Biochemist: The target is the hydrogenase maturation factor HypA from Chloroflexota: MDGGTLKLMHEHALTQTLLELALKNAEGKRIVAVNLLLGEFSDERPEAIQFHWENISKGTQAEGAQLLFRPAQAEMKCLDCEAVFHPKDEEAECPNCKGYRVKLLSGDDVRLESIDVE

The starting design is a 94-residue minibinder: NIYEEIDLKEFIEFVKKTLKRILKEYGKKMSDDEKKRVVYRFIKAYLELKEAGIPVYPPLAKALIILAIKVIVKDKDVDAGIFIFKTLMILYSQ

The two are predicted to dock like this:
């Protein structure tokens, strides 16, 4: 099975999870916007999420909602000095020891931040 | 040394240099945010390879970075470029 097929299935399942969460939080109200946090290191494509959302949201209170993506800062840990930091400017340098032996702690996902309801 | 793995600093520098060169060669432009996202995707790929125990040797890594960035710039497809880089690094390290 090639990686493109697995990624498409993953993107659809992720979008379904986001939709279900948004509808739960709306408590029956009509959703006009969905605010999503897109991790800086996320493999997820906003356009793929929008495509799946448009298809699966039909007939729900989320139909026609605007998806708004905001970047979420990543966290890294230096394996040499244990500092935890947010990488800046396309760098992965530890701000404490200036080393590059690092591990990604967070910032590789997409999360629901909030919804705007009518 | 041909048997030393590329470290993350050198890797980032090569990705940035190659992205700049290939954008110029193809007459394409990217915003600062788009370039930042591309570099971060390569950093994540590097860290994933290292965690999986896949050696990142300079001759192979540099060739695949060039190939991946050409796909990213020419086809405007970051996912395809990163997939090519990771998959071929894994395949040719076996």
């Amino acid at each position: 099975m090639d990686g493109g097929t697995l990624k498409l299935m993953h993107e659809h399942a992720l979008t379904q999870t986001l939709l279900e969460l948004a509808l739960k939080n709306a408590e029956g109200k009509r959703i006009v916007a969905v605010n999503l946090l897109l991790g800086e290191f996320s493999d997820e494509r906003p356009e793929a999420i929008q495509f799946h959302w448009e298809n699966i949201s039909k007939g729900t209170q989320a139909e026609g909602a605007q998806l708004l993506f905001r970047p979420a800062q990543a966290e890294m840990k230096c394996l040499d000095c244990e500092a935890v930091f947010h990488p800046k400017d396309e760098e992965a340098e530890c701000p404490n020891c200036k080393g590059y032996r690092v591990k990604l702690l967070s910032g590789d996902d997409v999360r629901l931040e909030s919804i705007d309801v009518e | 040394n041909i048997y030393e793995e590329i470290d993350l600093k050198e890797f980032i520098e090569f990705v940035k240099k190659t992205l700049k060169r290939i954008l110029k060669e193809y007459g394409k432009k990217m915003s600062d945010d788009e370039k930042k996202r591309v570099v971060y995707r390569f950093i994540k790929a590097y860290l994933e390879l290292k965690e999986a125990g896949i050696p990142v040797y300079p001759p192979l890594a540099k060739a695949l970075i060039i190939l991946a960035i050409k796909v990213i710039v020419k086809d405007k497809d970051v996912d395809a470029g990163i997939f090519i880089f990771k998959t071929l690094m894994i395949l040719y390290s076996q």

How does it sit?

Structural biologist: Binder helix 2 lies across the target's F41 and the acidic E40, D43 and E90. Helix 1 meets the target's E90 to A92 loop and Y100, while helix 4 reaches its G3 and R45. All structures and binding outcomes here are computed, and none is measured. Each step builds on the best design so far, the reference.

Biochemist: Is K44R bad news for binding?

Structural biologist: Yes, predicted binding suffers. The lysine packs against target F41 and D108 and forms a salt bridge with D43. Arginine keeps all that and hydrogen-bonds to F41's backbone, but binder R41 loses its bridge to D43, perhaps disturbed by the larger group.

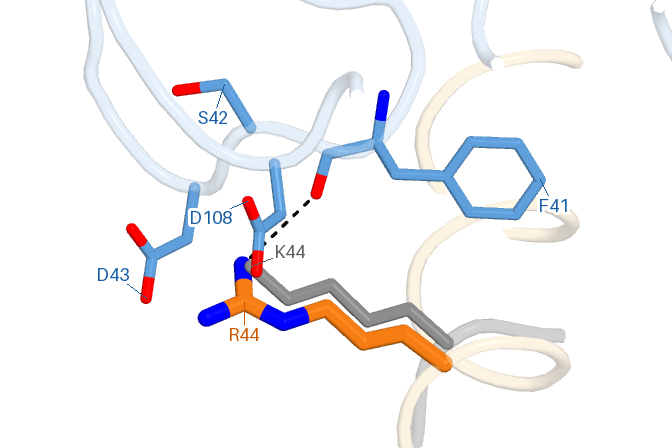
K44R beside target F41, D43 and D108, with the old side chain gray, the new one orange and target residues blue. Throughout, dashed lines are the polar contacts of just the one model drawn; the description keeps to bonds found in a majority of the models.

Biochemist: Does K44M strengthen or weaken the complex?

Structural biologist: It weakens it greatly in the prediction, leaving no reliable pose. Methionine is long but uncharged, so this acidic patch probably needs a positive partner. K44 stays.

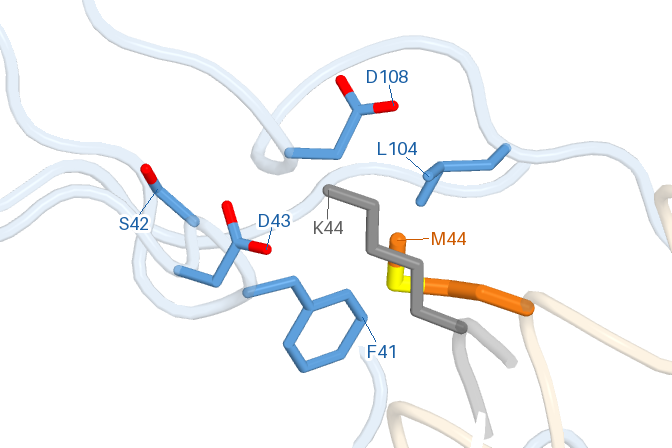
K44M with target F41, D43, L104 and D108.

Biochemist: Does K36Y reduce binding?

Structural biologist: Yes, it reduces modelled binding. Tyrosine still rests against target E90 but cannot replace the lysine's salt bridge to E40. Binder Y40 also loses touch with that glutamate.

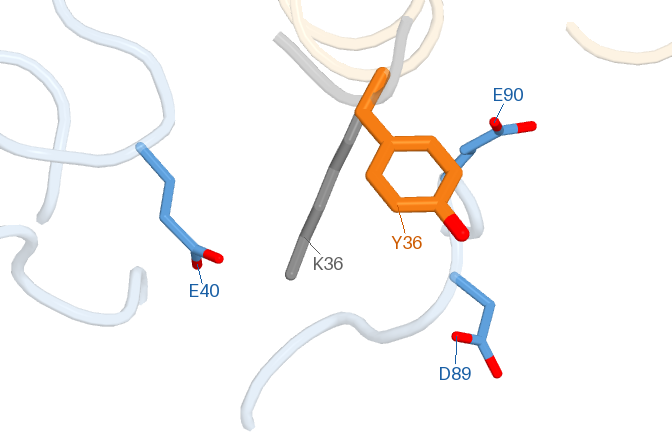
K36Y with target E40, D89 and E90.

Biochemist: Is L8Q expected to keep, gain or lose binding?

Structural biologist: It is expected to lose a great deal, and its placement is uncertain. The leucine sits against target A92 and Y100, a hydrophobic contact that probably suits a polar amide poorly.

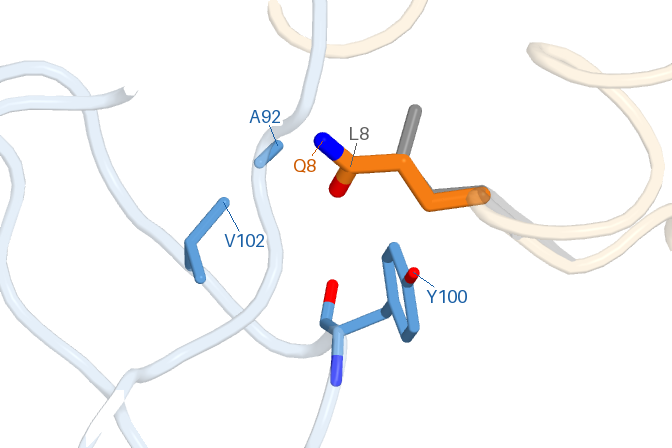
L8Q laid onto the earlier design's pose, near target A92, Y100 and V102.

Biochemist: How would you rate K35R?

Structural biologist: Beneficial, by the prediction, and it becomes the reference. This helix 2 lysine has no steady partner, whereas arginine forms a salt bridge with target E90, plausibly through its longer reach.

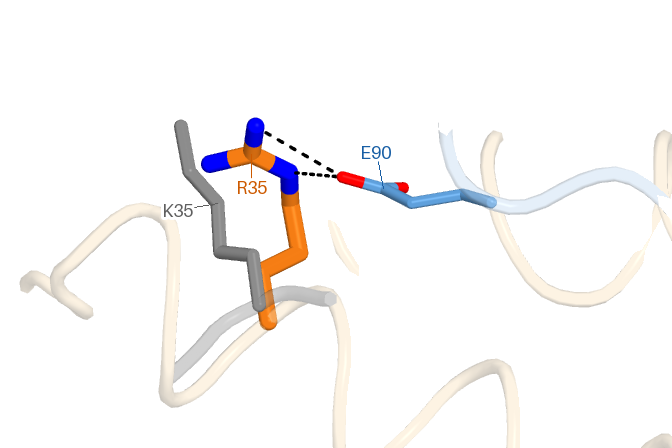
K35R with target E90.

Biochemist: Is R35A bad news, then?

Structural biologist: Yes, computed binding drops. Alanine gives up the bridge to target E90, and added packing by binder L8 and K16 apparently cannot compensate. R35 stays.

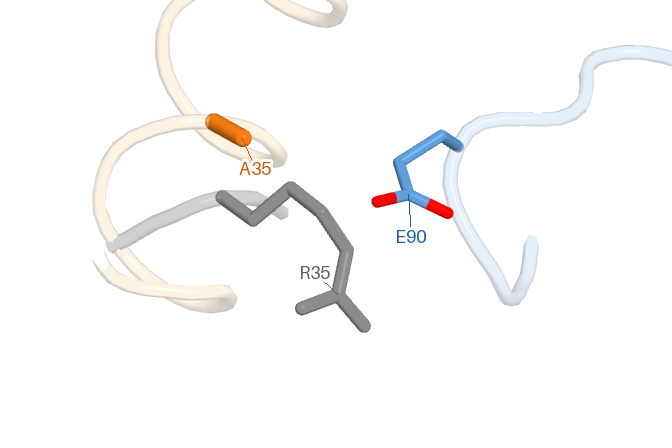
R35A with target E90.

Biochemist: Does R35E/K36R strengthen or weaken the complex?

Structural biologist: It is predicted to weaken it. Position 35 trades its bridge to target E90 for a glancing contact between like charges. Position 36 packs against E90 either way, and binder K16 gains a bridge to it. The charge reversal is the likelier culprit, though this step does not isolate it.

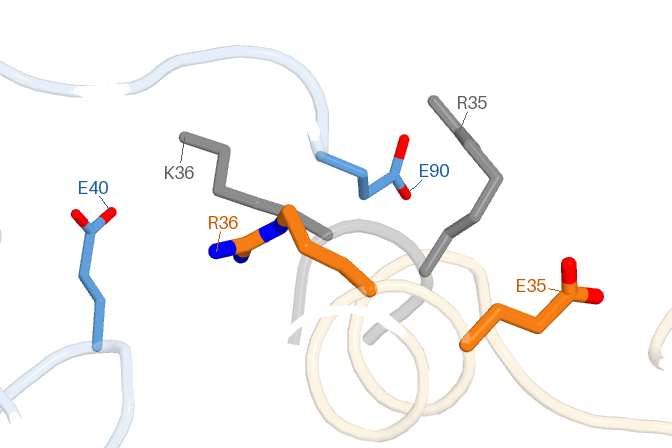
R35E/K36R with target E40 and E90.

Biochemist: Does Y40M/F83Y reduce binding?

Structural biologist: No, predicted binding holds, and the reference is unchanged. Methionine keeps the tyrosine's contacts with target E40, F41 and E90 and adds D89, while position 83 in helix 4 lets go of target G3. Both changes may be harmless, or they may offset each other.

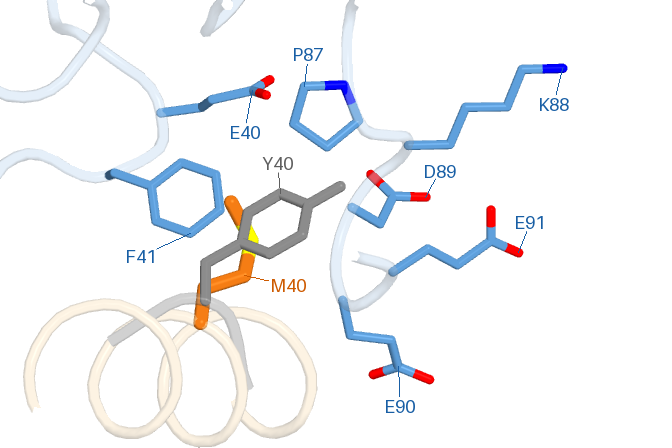
Y40M with target E40, F41, D89 and E90.

Biochemist: Should K9M keep, gain or lose binding?

Structural biologist: The prediction is a loss. Both side chains lie against target Y100, but binder K16 swaps its salt bridge with E91 for packing and a backbone hydrogen bond at E90. Removing positive charge near that acidic loop may be the cost.

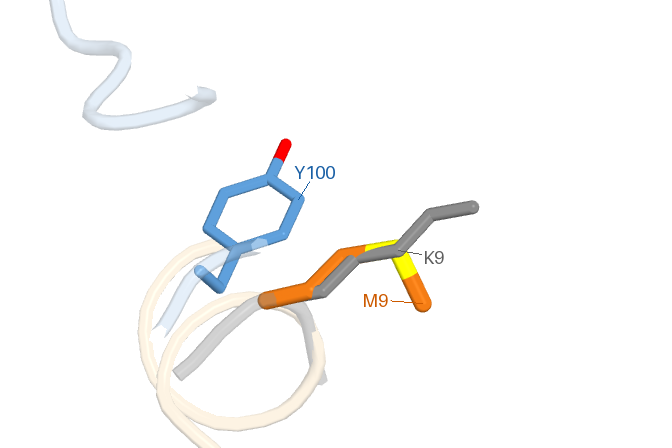
K9M with target Y100.

Biochemist: How does R37W/I82M rate?

Structural biologist: Beneficial, as modelled, and both changes join the reference. In helix 2, R37 only grazes target S42, whereas tryptophan hydrogen-bonds to its backbone and packs against target R45. Binder K44 also gains contact with target L104. Position 82 has no steady contact before or after, so tryptophan is the likelier contributor, although it is not tried alone.

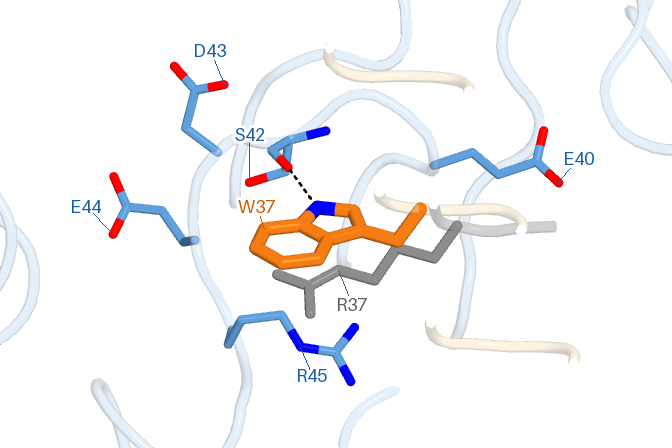
R37W with target S42, D43 and R45.

Biochemist: Is R41N/D79E bad news for binding?

Structural biologist: Yes, predicted binding suffers badly, and no dependable pose emerges. In the reference, binder R41 pairs with target D43, and binder D79 with target K7, close to the like-charged E11. Asparagine removes a charge and glutamate might worsen the repulsion, but the effects cannot be separated.

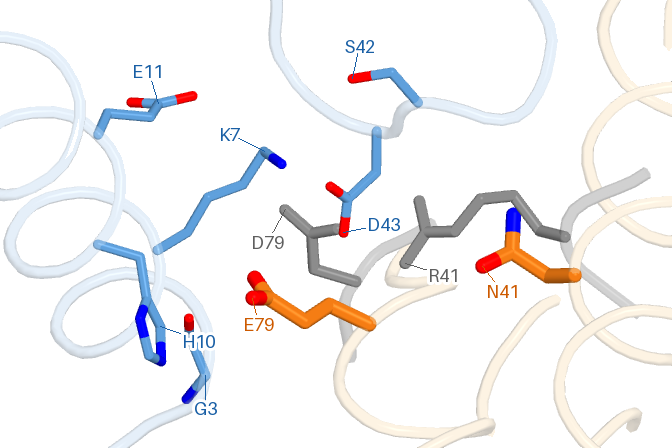
R41N/D79E with target K7, E11 and D43.

Biochemist: Does L8V/F83Y strengthen or weaken the complex?

Structural biologist: It sharply weakens the modelled complex. Valine keeps target Y100 and adds A92, while position 83 again leaves G3. The contacts do not explain so large a drop. F83Y is tolerated alongside Y40M, which casts suspicion on the shorter valine.

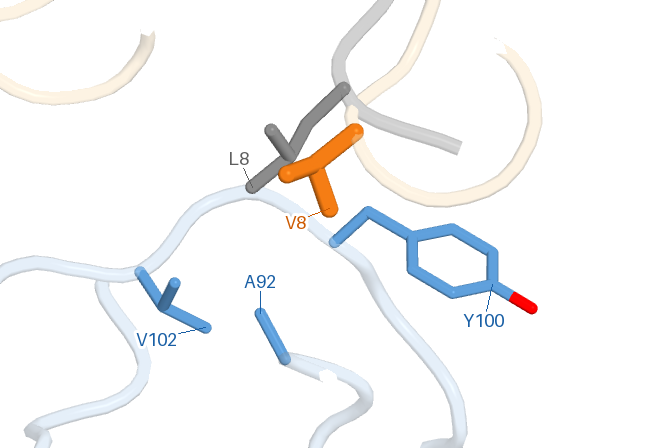
L8V with target A92, Y100 and V102.

Biochemist: Does K9H/I12V reduce binding?

Structural biologist: Yes, computed binding falls steeply, with no trustworthy pose. In the reference, these helix 1 residues touch target Y100 and E91, respectively. Both replacements are shorter and histidine is mostly uncharged, so either could be responsible.

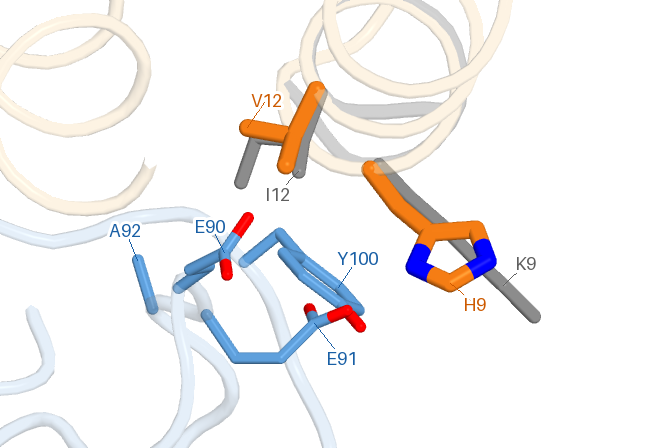
K9H/I12V laid onto the earlier design's pose, near target E91 and Y100.

Biochemist: Would you expect L8Y/I43V to keep, gain or lose binding?

Structural biologist: A large loss is expected, and the binder cannot be placed with confidence. Binder L8 normally meets target Y100, and I43 meets target F41. Tyrosine may crowd one contact while valine underfills the other.

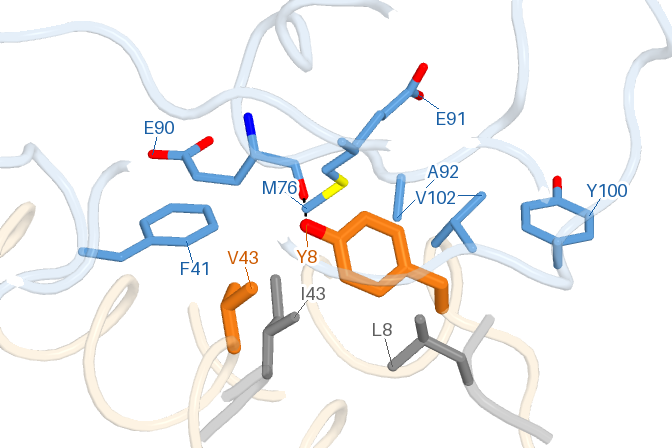
L8Y/I43V with target F41, A92 and Y100.

Biochemist: What is your rating of I43L?

Structural biologist: Harmful, according to the prediction. Leucine still touches target F41, but binder V39 loses contact with E90, even as K16 gains a bridge there. The two side chains are the same size, so isoleucine's branching probably matters.

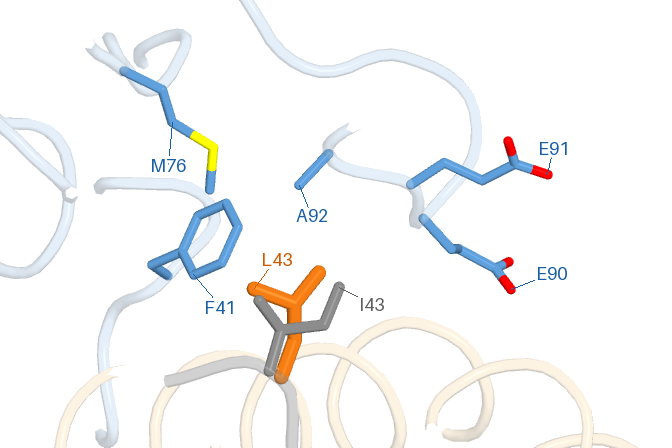
I43L with target F41, M76 and E90.

Biochemist: Is F83L bad news?

Structural biologist: No, it is neutral in the prediction, and the reference stands. Phenylalanine packs against target G3 while leucine merely brushes it, suggesting that this contact contributes little.

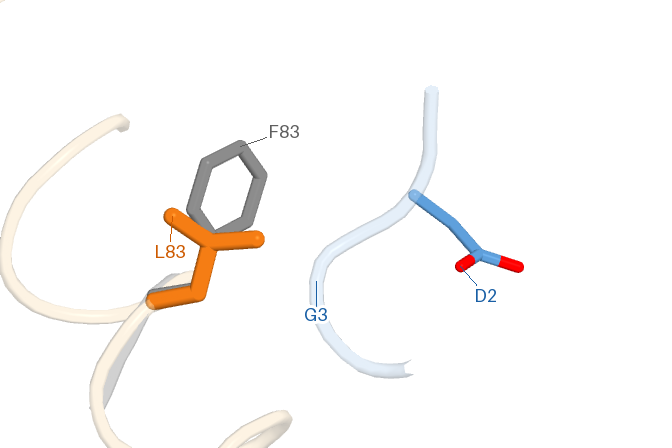
F83L with target D2 and G3.

Biochemist: Does R41W strengthen or weaken the complex?

Structural biologist: The predicted complex is much weaker. Tryptophan still lies against target D43 but cannot form arginine's salt bridge, and binder K44 loses target L104. A bridge gained between binder D79 and target R45 seems no substitute.

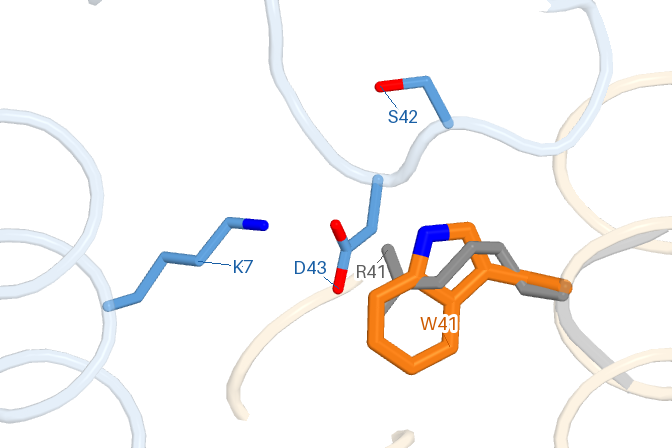
R41W with target K7, S42 and D43.

Biochemist: Does Y40K reduce binding?

Structural biologist: No, it increases predicted binding and becomes the reference. Lysine keeps the packing against target F41 and E90, adds D89, and turns the E40 contact into a salt bridge. Binder K16 also gains a bridge to E90. Methionine packs similarly in the neutral Y40M/F83Y step, so charge probably makes the difference.

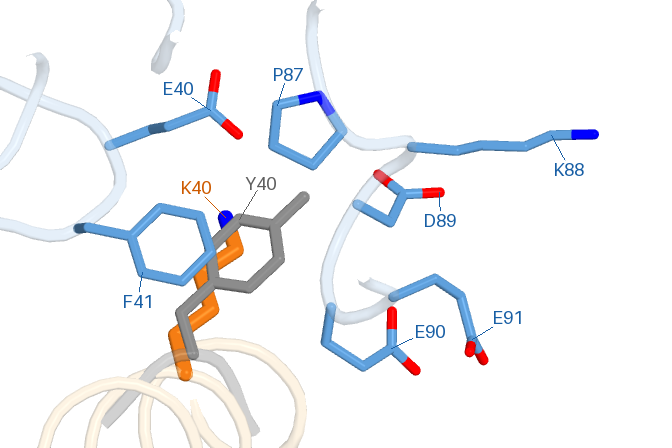
Y40K with target E40, F41, D89 and E90.

Biochemist: Is K28Q likely to keep, gain or lose binding?

Structural biologist: It is predicted to keep it, and is not carried forward. Neither residue at this loop position steadily touches the target. Elsewhere, binder R35 regains a bridge to target E90 and A80 meets G3, without evident benefit.

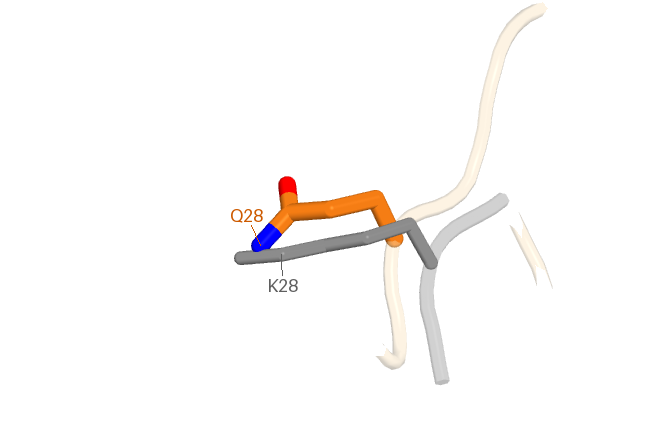
K28Q, with no target residue close enough to be drawn.

Biochemist: Which design is best overall?

Structural biologist: K35R/R37W/Y40K/I82M, which has a confidently modelled interface and is predicted to bind far better than the start: NIYEEIDLKEFIEFVKKTLKRILKEYGKKMSDDERKWVVKRFIKAYLELKEAGIPVYPPLAKALIILAIKVIVKDKDVDAGMFIFKTLMILYSQ

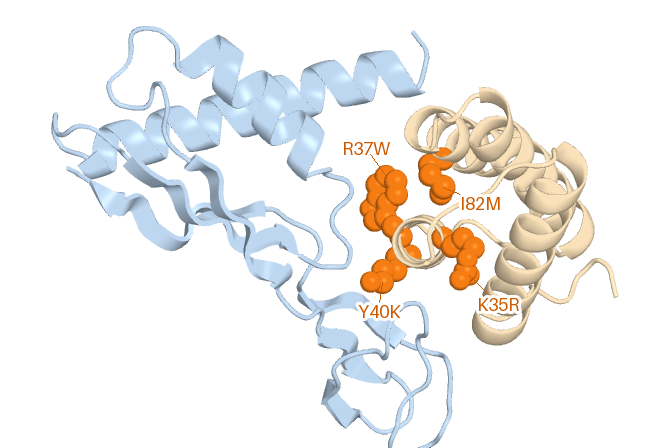
The whole final complex, with the target pale blue, the binder pale orange and the side chains that differ from the start as orange spheres.

Biochemist: What does this target want from a binder?

Structural biologist: The predictions favor long, positive side chains along helix 2, facing the target's acidic loops: K40 for target E40, R41 and K44 for D43, and K36 for D89 and E90. Arginine is favored at 35 too, although its bridge to E90 is missing from the final model. Charge is not everything, since lysine outdoes arginine at 44, and tryptophan at 37, introduced together with M82, appears to suit target S42 and R45.

They also favor closely fitted packing: binder I43 against target F41, L8 against A92 and Y100, and K9 along Y100. Positions 28 and 83 look more forgiving. The changes to avoid are those that remove positive charge at binder positions 9, 35, 36, 41 or 44, or reshape the hydrophobic side chains at 8 and 43.